# Antibody variants against an Asgard lactoylglutathione lyase

The starting design was an antibody Fv set against lactoylglutathione lyase from the Asgard group.

Target, possibly one domain of the protein: MHHIGIAVKDIKKSIKHHEKVLGYKLSSEIVFDSIQKCNVAMLHHPDDNKVGIELVEPVGEDAPVVNHLKKNIHLYQLAYEVENIEEVLSKARQNGSIIISKPEPSVLFNQKKIAFIFTPDRYIIEFVEK

Starting design: VH: QVQLQESGPGLVKPSETLSLTCTVSGFSIEFKFMHWVRQAPGKGLEWLGVINYIGNTKYNTPFTSRLTISVDTSKNQFSLKLSSVTAADTAVYYCARLNPSTPVHWGQGTLVTVSS VL: EIVLTQSPDFQSVTPKEKVTITCRASQSILRLLHWYQQKPDQSPKLLIKHASTLESGIPSRFSGSGSGTDFTLTINSLEAEDAATYYCQQSYSTLRTFGQGTKLEIK

Computed backbone of the complex, before any changes:
């Protein structure tokens, strides 16, 4: 598991809360993700830095995450590292997942390719190619 | 519009502490990672370290015992202290923003000479 | 520590020629390699980010290529103003490193 995505209304406020209350450290700057149409930032906890938290703040009403926030659903996604993103997307499509986005370079993850699926259990998975 | 400006003494005696401040204008350092880099005369660029807006740091290995980077977010400033300097620490010192996913900015640089 | 080795250290070149500078990393850094130009008494200026992306305002005669460990900066049709020292820099590690530099002079 690479990270857990959390939808938030105010990314700056959320960063400060996670730092002050939970002891997380900001591990990226706040950047705009044009794929998700959101401001995003990564946090890691110094006691367990293997799995990060990605905070996701919508920019405008067109951002996909707006629907989650309207329904008060804040645990937005799980993300996994994969060796071959095209192969994984092909398997996901063949097994009932909906491909939300084609592989694109991530501004947050060092230009690694990322893509999103919607599972038959109606939650979002992000893939991050190694 | 964006400006990073190094300031501090241009001459420092051996064994003393080199101290510099970078004043940032045109953007807020809140939620940012800010870097120090130096360049000895006629030599290449040497990365010294990074600090985030709440004071978390990472230093280049040779400097871990002598280098302190600090930040004052309310003044939009961050600072460098290098203790026990020698002539080998004579260099142009730059502050910079070097995040590959955001705009890159460099200060103009300031020469610090270590001499008796 | 990720070591970046540039080649050549120095090159004297004629205007309008194509110039190639290489940077080799001691381990894979994916595409997290950036190229800077530095003229005497000036701060470094970003030319190419993420191996091949041209920074805004940089002339199209500059291009970059490569991934993993081997990277190339190319200047097509050299201009006199391109006389400078060029550095590669990796951002794969939090501990940033620079290549030793390549100085270009005009014949």

All structures and outcomes here came from computation, and none was checked by experiment. Numbering runs sequentially along each chain, with antibody residues marked VH or VL.

The VH loops lay across the target helix bearing Lys16 and Glu19 and the loop from Lys25 to Ile30. VL met the target at Asn110, Gln111 and Lys112. Each variant was made from, and compared with, the parent sequence, meaning the best design up to that point.

1. VH Y53F removed the hydroxyl from a CDR-H2 tyrosine that hydrogen-bonded to target Glu19. The calculation strongly disfavored it. No reliable pose emerged, but phenylalanine cannot donate that hydrogen bond, which suggested that the hydroxyl mattered.

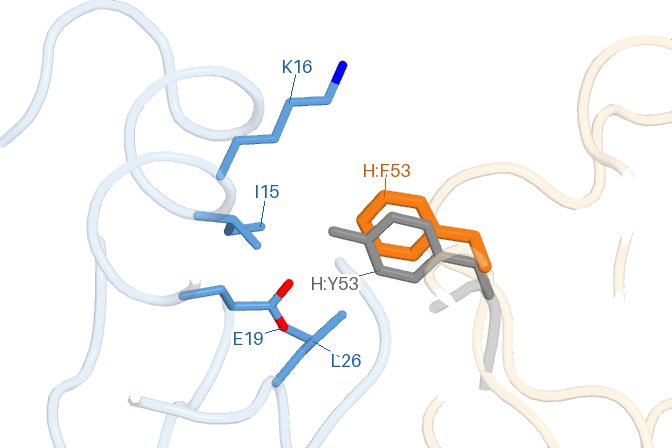
VH Y53F near target Ile15, Lys16, Glu19 and Leu26, with the old side chain gray, the new one orange and target residues blue. Here and below, any dashes link polar atoms that lie close in one sampled model; the discussion ignores those that don't recur across predictions.

2. VH Y53V replaced the same partner of target Glu19 with a small, branched side chain. It was disfavored, though less severely than phenylalanine, and its placement was uncertain. Losing the hydrogen bond fitted both results, but did not explain why valine cost less.

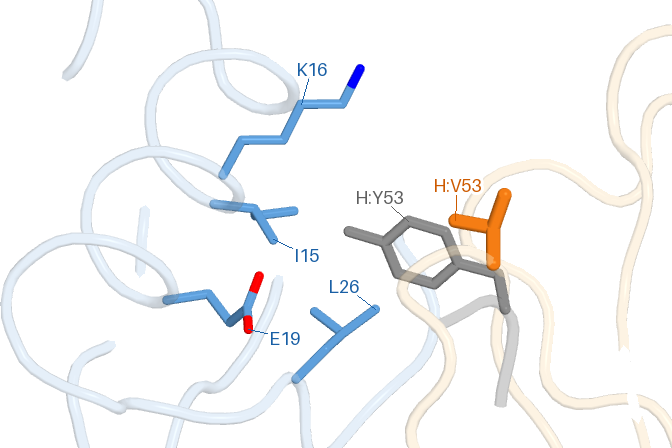
VH Y53V with target Ile15, Lys16, Glu19 and Leu26.

3. VH F31D + K32Y changed neighbors in CDR-H1. The phenylalanine had nestled among target Lys12, Ile15, Lys16, Leu26 and Ile30, while the lysine rested against target Glu29. The pair was heavily disfavored and gave no trustworthy complex. Putting a carboxylate into a largely nonpolar patch was a plausible cause, although neither substitution was tested alone.

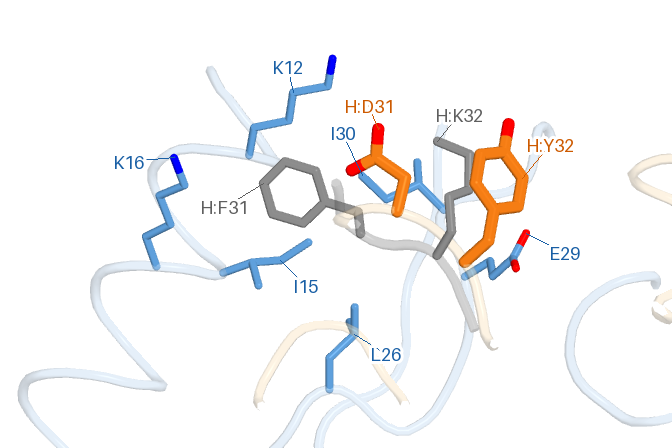
VH F31D + K32Y laid onto the parent's pose, with target Lys12, Ile15, Lys16, Leu26, Glu29 and Ile30.

4. VH N99R put arginine in CDR-H3, where asparagine had touched target Glu29. The calculation came down firmly against it, leaving the pose unresolved. Despite its complementary charge, arginine may have been too long for a spot where VH Arg97 already engaged the same glutamate.

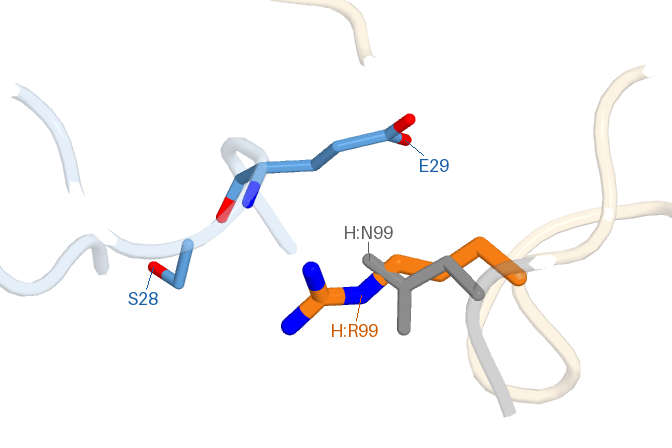
VH N99R beside target Ser28 and Glu29.

5. VH F31L + N99Q swapped the ring on the target's Ile15 and Leu26 patch for leucine and lengthened the amide next to target Glu29. This variant was strongly disfavored and could not be placed with confidence. Both substitutions kept the general chemistry, so shape probably mattered at one or both sites.

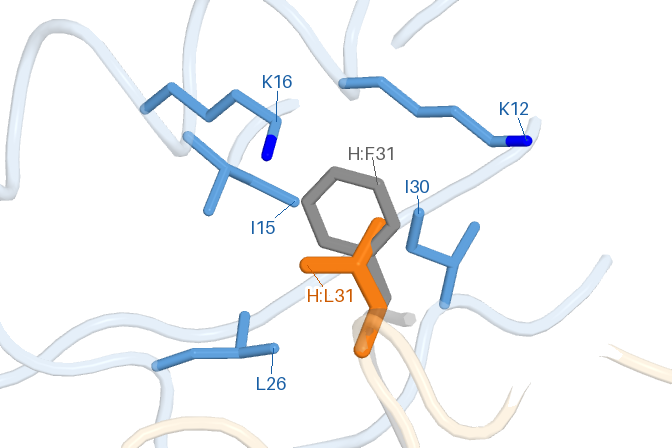
VH F31L among target Lys12, Ile15, Lys16, Leu26 and Ile30.

6. VH F33N + T102N altered CDR-H1 and CDR-H3. The phenylalanine had lain along target Leu26 through Glu29, and both its backbone and the threonine had hydrogen-bonded to that glutamate. The calculation disfavored the pair by a wide margin. With no dependable structure, the loss could have reflected missing aromatic packing, a disturbed hydrogen bond, or both.

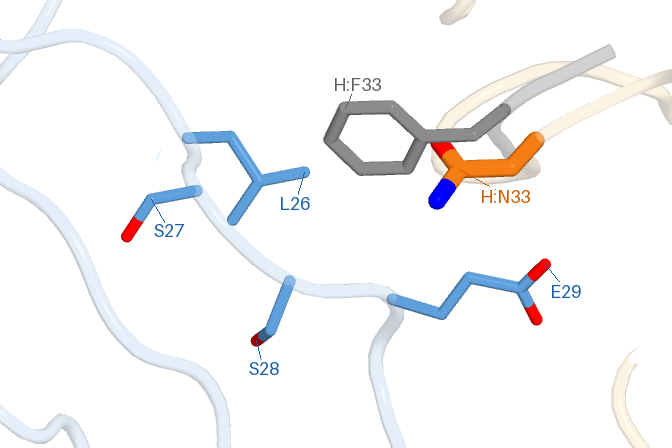
VH F33N along target Leu26, Ser27, Ser28 and Glu29.

7. VH R97W + N99P replaced the CDR-H3 arginine that formed a salt bridge with target Glu29 and the asparagine beside that glutamate. The variant was sharply disfavored, with no convincing pose. Tryptophan removed the positive charge and proline restricted the backbone, either of which might have disrupted the loop's fit.

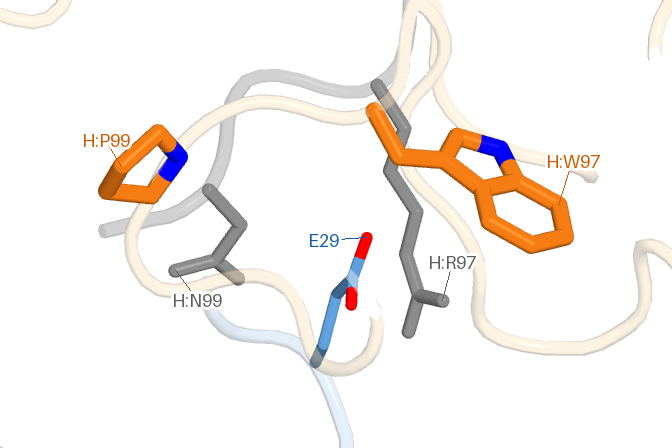
VH R97W + N99P with target Glu29.

8. VL H50T exchanged a CDR-L2 histidine resting on target Gln111 for threonine. The calculation was essentially indifferent, and the parent sequence stayed. Threonine kept the contact, while VH Asn99 gained a hydrogen bond to target Glu29 and VH Thr102 packed against it. The histidine ring therefore seemed dispensable.

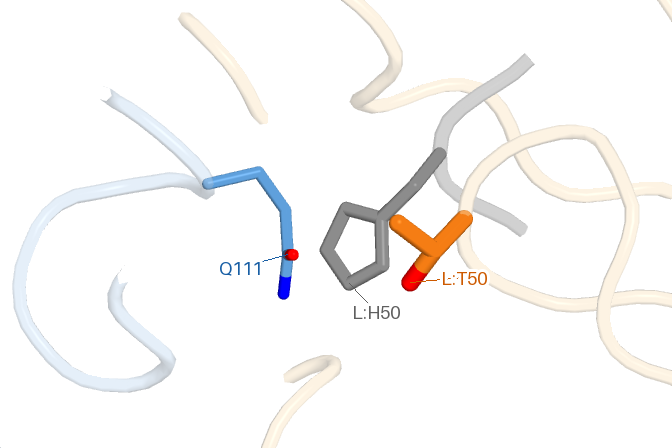
VL H50T beside target Gln111.

9. VH N56D gave a negative charge to a CDR-H2 residue lying against target Lys25. It was favored by the calculation and became the parent sequence. Aspartate preserved the packing and added a salt bridge to the lysine, probably helping because it supplied a complementary charge with almost no change in shape.

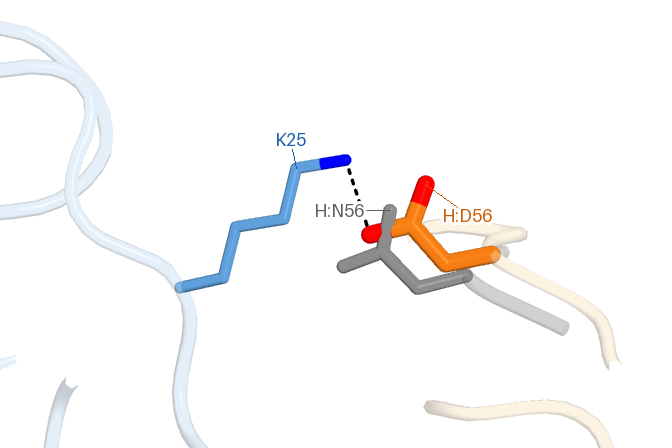
VH N56D beside target Lys25.

10. VH R97Y + VL L32F placed aromatic rings where arginine had paired with target Glu29 and a CDR-L1 leucine had touched target Asn110. The combination was heavily disfavored, and its binding mode remained uncertain. As in variant 7, losing the salt bridge was a likely contributor, but a second substitution again prevented a firm assignment.

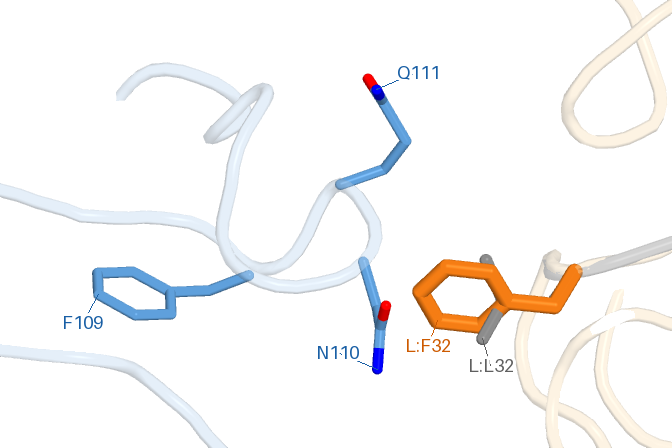
VL L32F laid onto the parent's pose, with target Phe109, Asn110 and Gln111.

11. VH E30D shortened the CDR-H1 acid that formed a salt bridge with target Lys16. The calculation disfavored it. The bridge survived, and VH Tyr53 gained contact with target Leu26, so the contacts did not explain the result. Glutamate's longer reach may have allowed a more comfortable geometry.

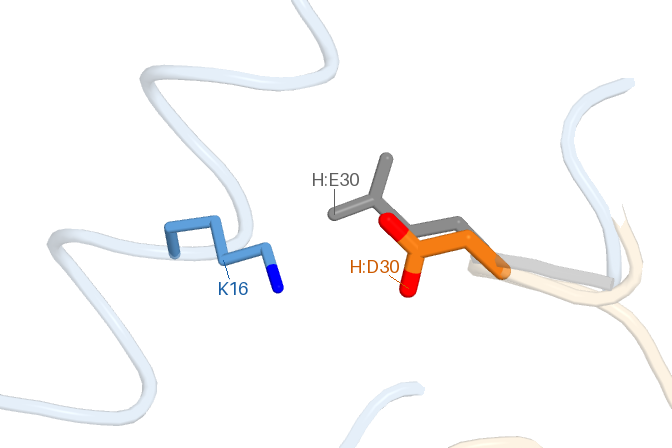
VH E30D beside target Lys16.

12. VL L32N replaced the leucine against target Asn110 with a polar residue of similar size. Strongly favored by the calculation, it joined VH N56D in the parent sequence. Asparagine hydrogen-bonded to the backbone of target Asn110 and packed against that residue and Gln111. Elsewhere, VH Asn52 gained a hydrogen bond to the backbone of target Leu26, VH Tyr53 touched that leucine, and VH Ile54 met target Glu19. Satisfying a backbone polar group probably helped, perhaps along with better seating of CDR-H2.

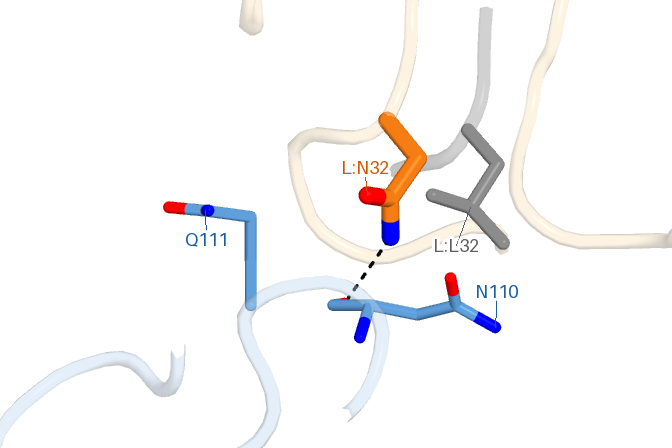
VL L32N with target Asn110 and Gln111.

13. VL L30N made the same exchange at another CDR-L1 leucine, which leaned on target Lys112. This variant was disfavored. Asparagine only grazed the lysine, suggesting that leucine had provided useful nonpolar contact with its long hydrocarbon stem.

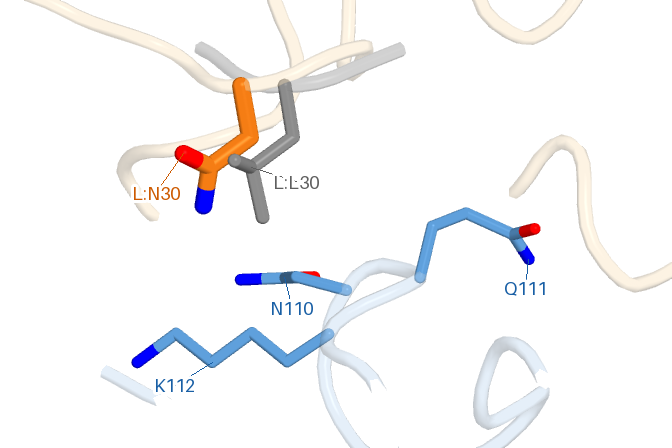
VL L30N with target Asn110, Gln111 and Lys112.

14. VH I54R + S101P changed a CDR-H2 isoleucine touching target Glu19 and Lys25 and a CDR-H3 serine hydrogen-bonded to the backbone of target Val107. The calculation favored the pair, and both were kept. Arginine lay against target Glu19 and formed a salt bridge with it, while proline traded the serine's hydrogen bond for contact with target Val31. VH Asn99 and VH Thr102 gained the same contacts with target Glu29 as in variant 8, where they had brought no net benefit. The new charge pair, proline's packing or a stiffer loop could each have contributed, but their effects were not separated.

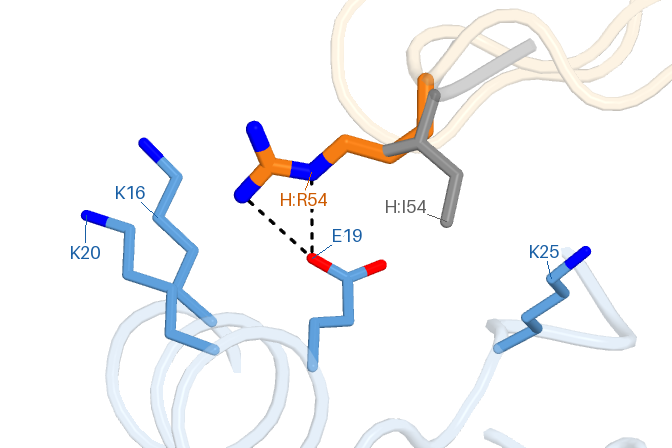
VH I54R with target Lys16, Glu19, Lys20 and Lys25.

The best design overall carried VH I54R + N56D + S101P and VL L32N. The calculation strongly favored it over the start, and its interface was predicted with confidence.

Final design: VH: QVQLQESGPGLVKPSETLSLTCTVSGFSIEFKFMHWVRQAPGKGLEWLGVINYRGDTKYNTPFTSRLTISVDTSKNQFSLKLSSVTAADTAVYYCARLNPPTPVHWGQGTLVTVSS VL: EIVLTQSPDFQSVTPKEKVTITCRASQSILRNLHWYQQKPDQSPKLLIKHASTLESGIPSRFSGSGSGTDFTLTINSLEAEDAATYYCQQSYSTLRTFGQGTKLEIK

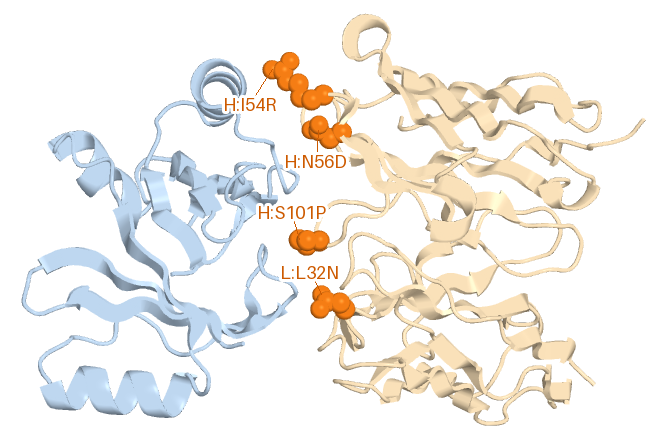
The final complex, with the target pale blue, the binder pale orange and side chains that differ from the start as orange spheres.

Taken together, the predictions favored aromatic packing surrounded by matched charges. VH Phe31 covered the patch around target Ile15 and Leu26, VH Phe33 followed the adjoining loop, and VH Tyr53 offered a hydroxyl to target Glu19. Acids at VH 30 and 56 faced target Lys16 and Lys25, with glutamate preferred at VH 30. Arginines at VH 54 and 97 faced target Glu19 and Glu29, the latter also held by the compact, polar VH Asn99 and VH Thr102. VH Arg54 and VH Pro101 were supported only as a pair. In VL, the predictions favored an amide at 32 for the backbone of target Asn110 and leucine at 30 for target Lys112, while 50 accepted histidine or threonine.

The predictions argued against removing the VH Tyr53 hydroxyl, shortening VH Glu30, putting arginine at VH 99 or putting asparagine at VL 30. Replacing VH Phe31, VH Phe33 or VH Arg97 also looked costly, though that evidence came only from paired substitutions.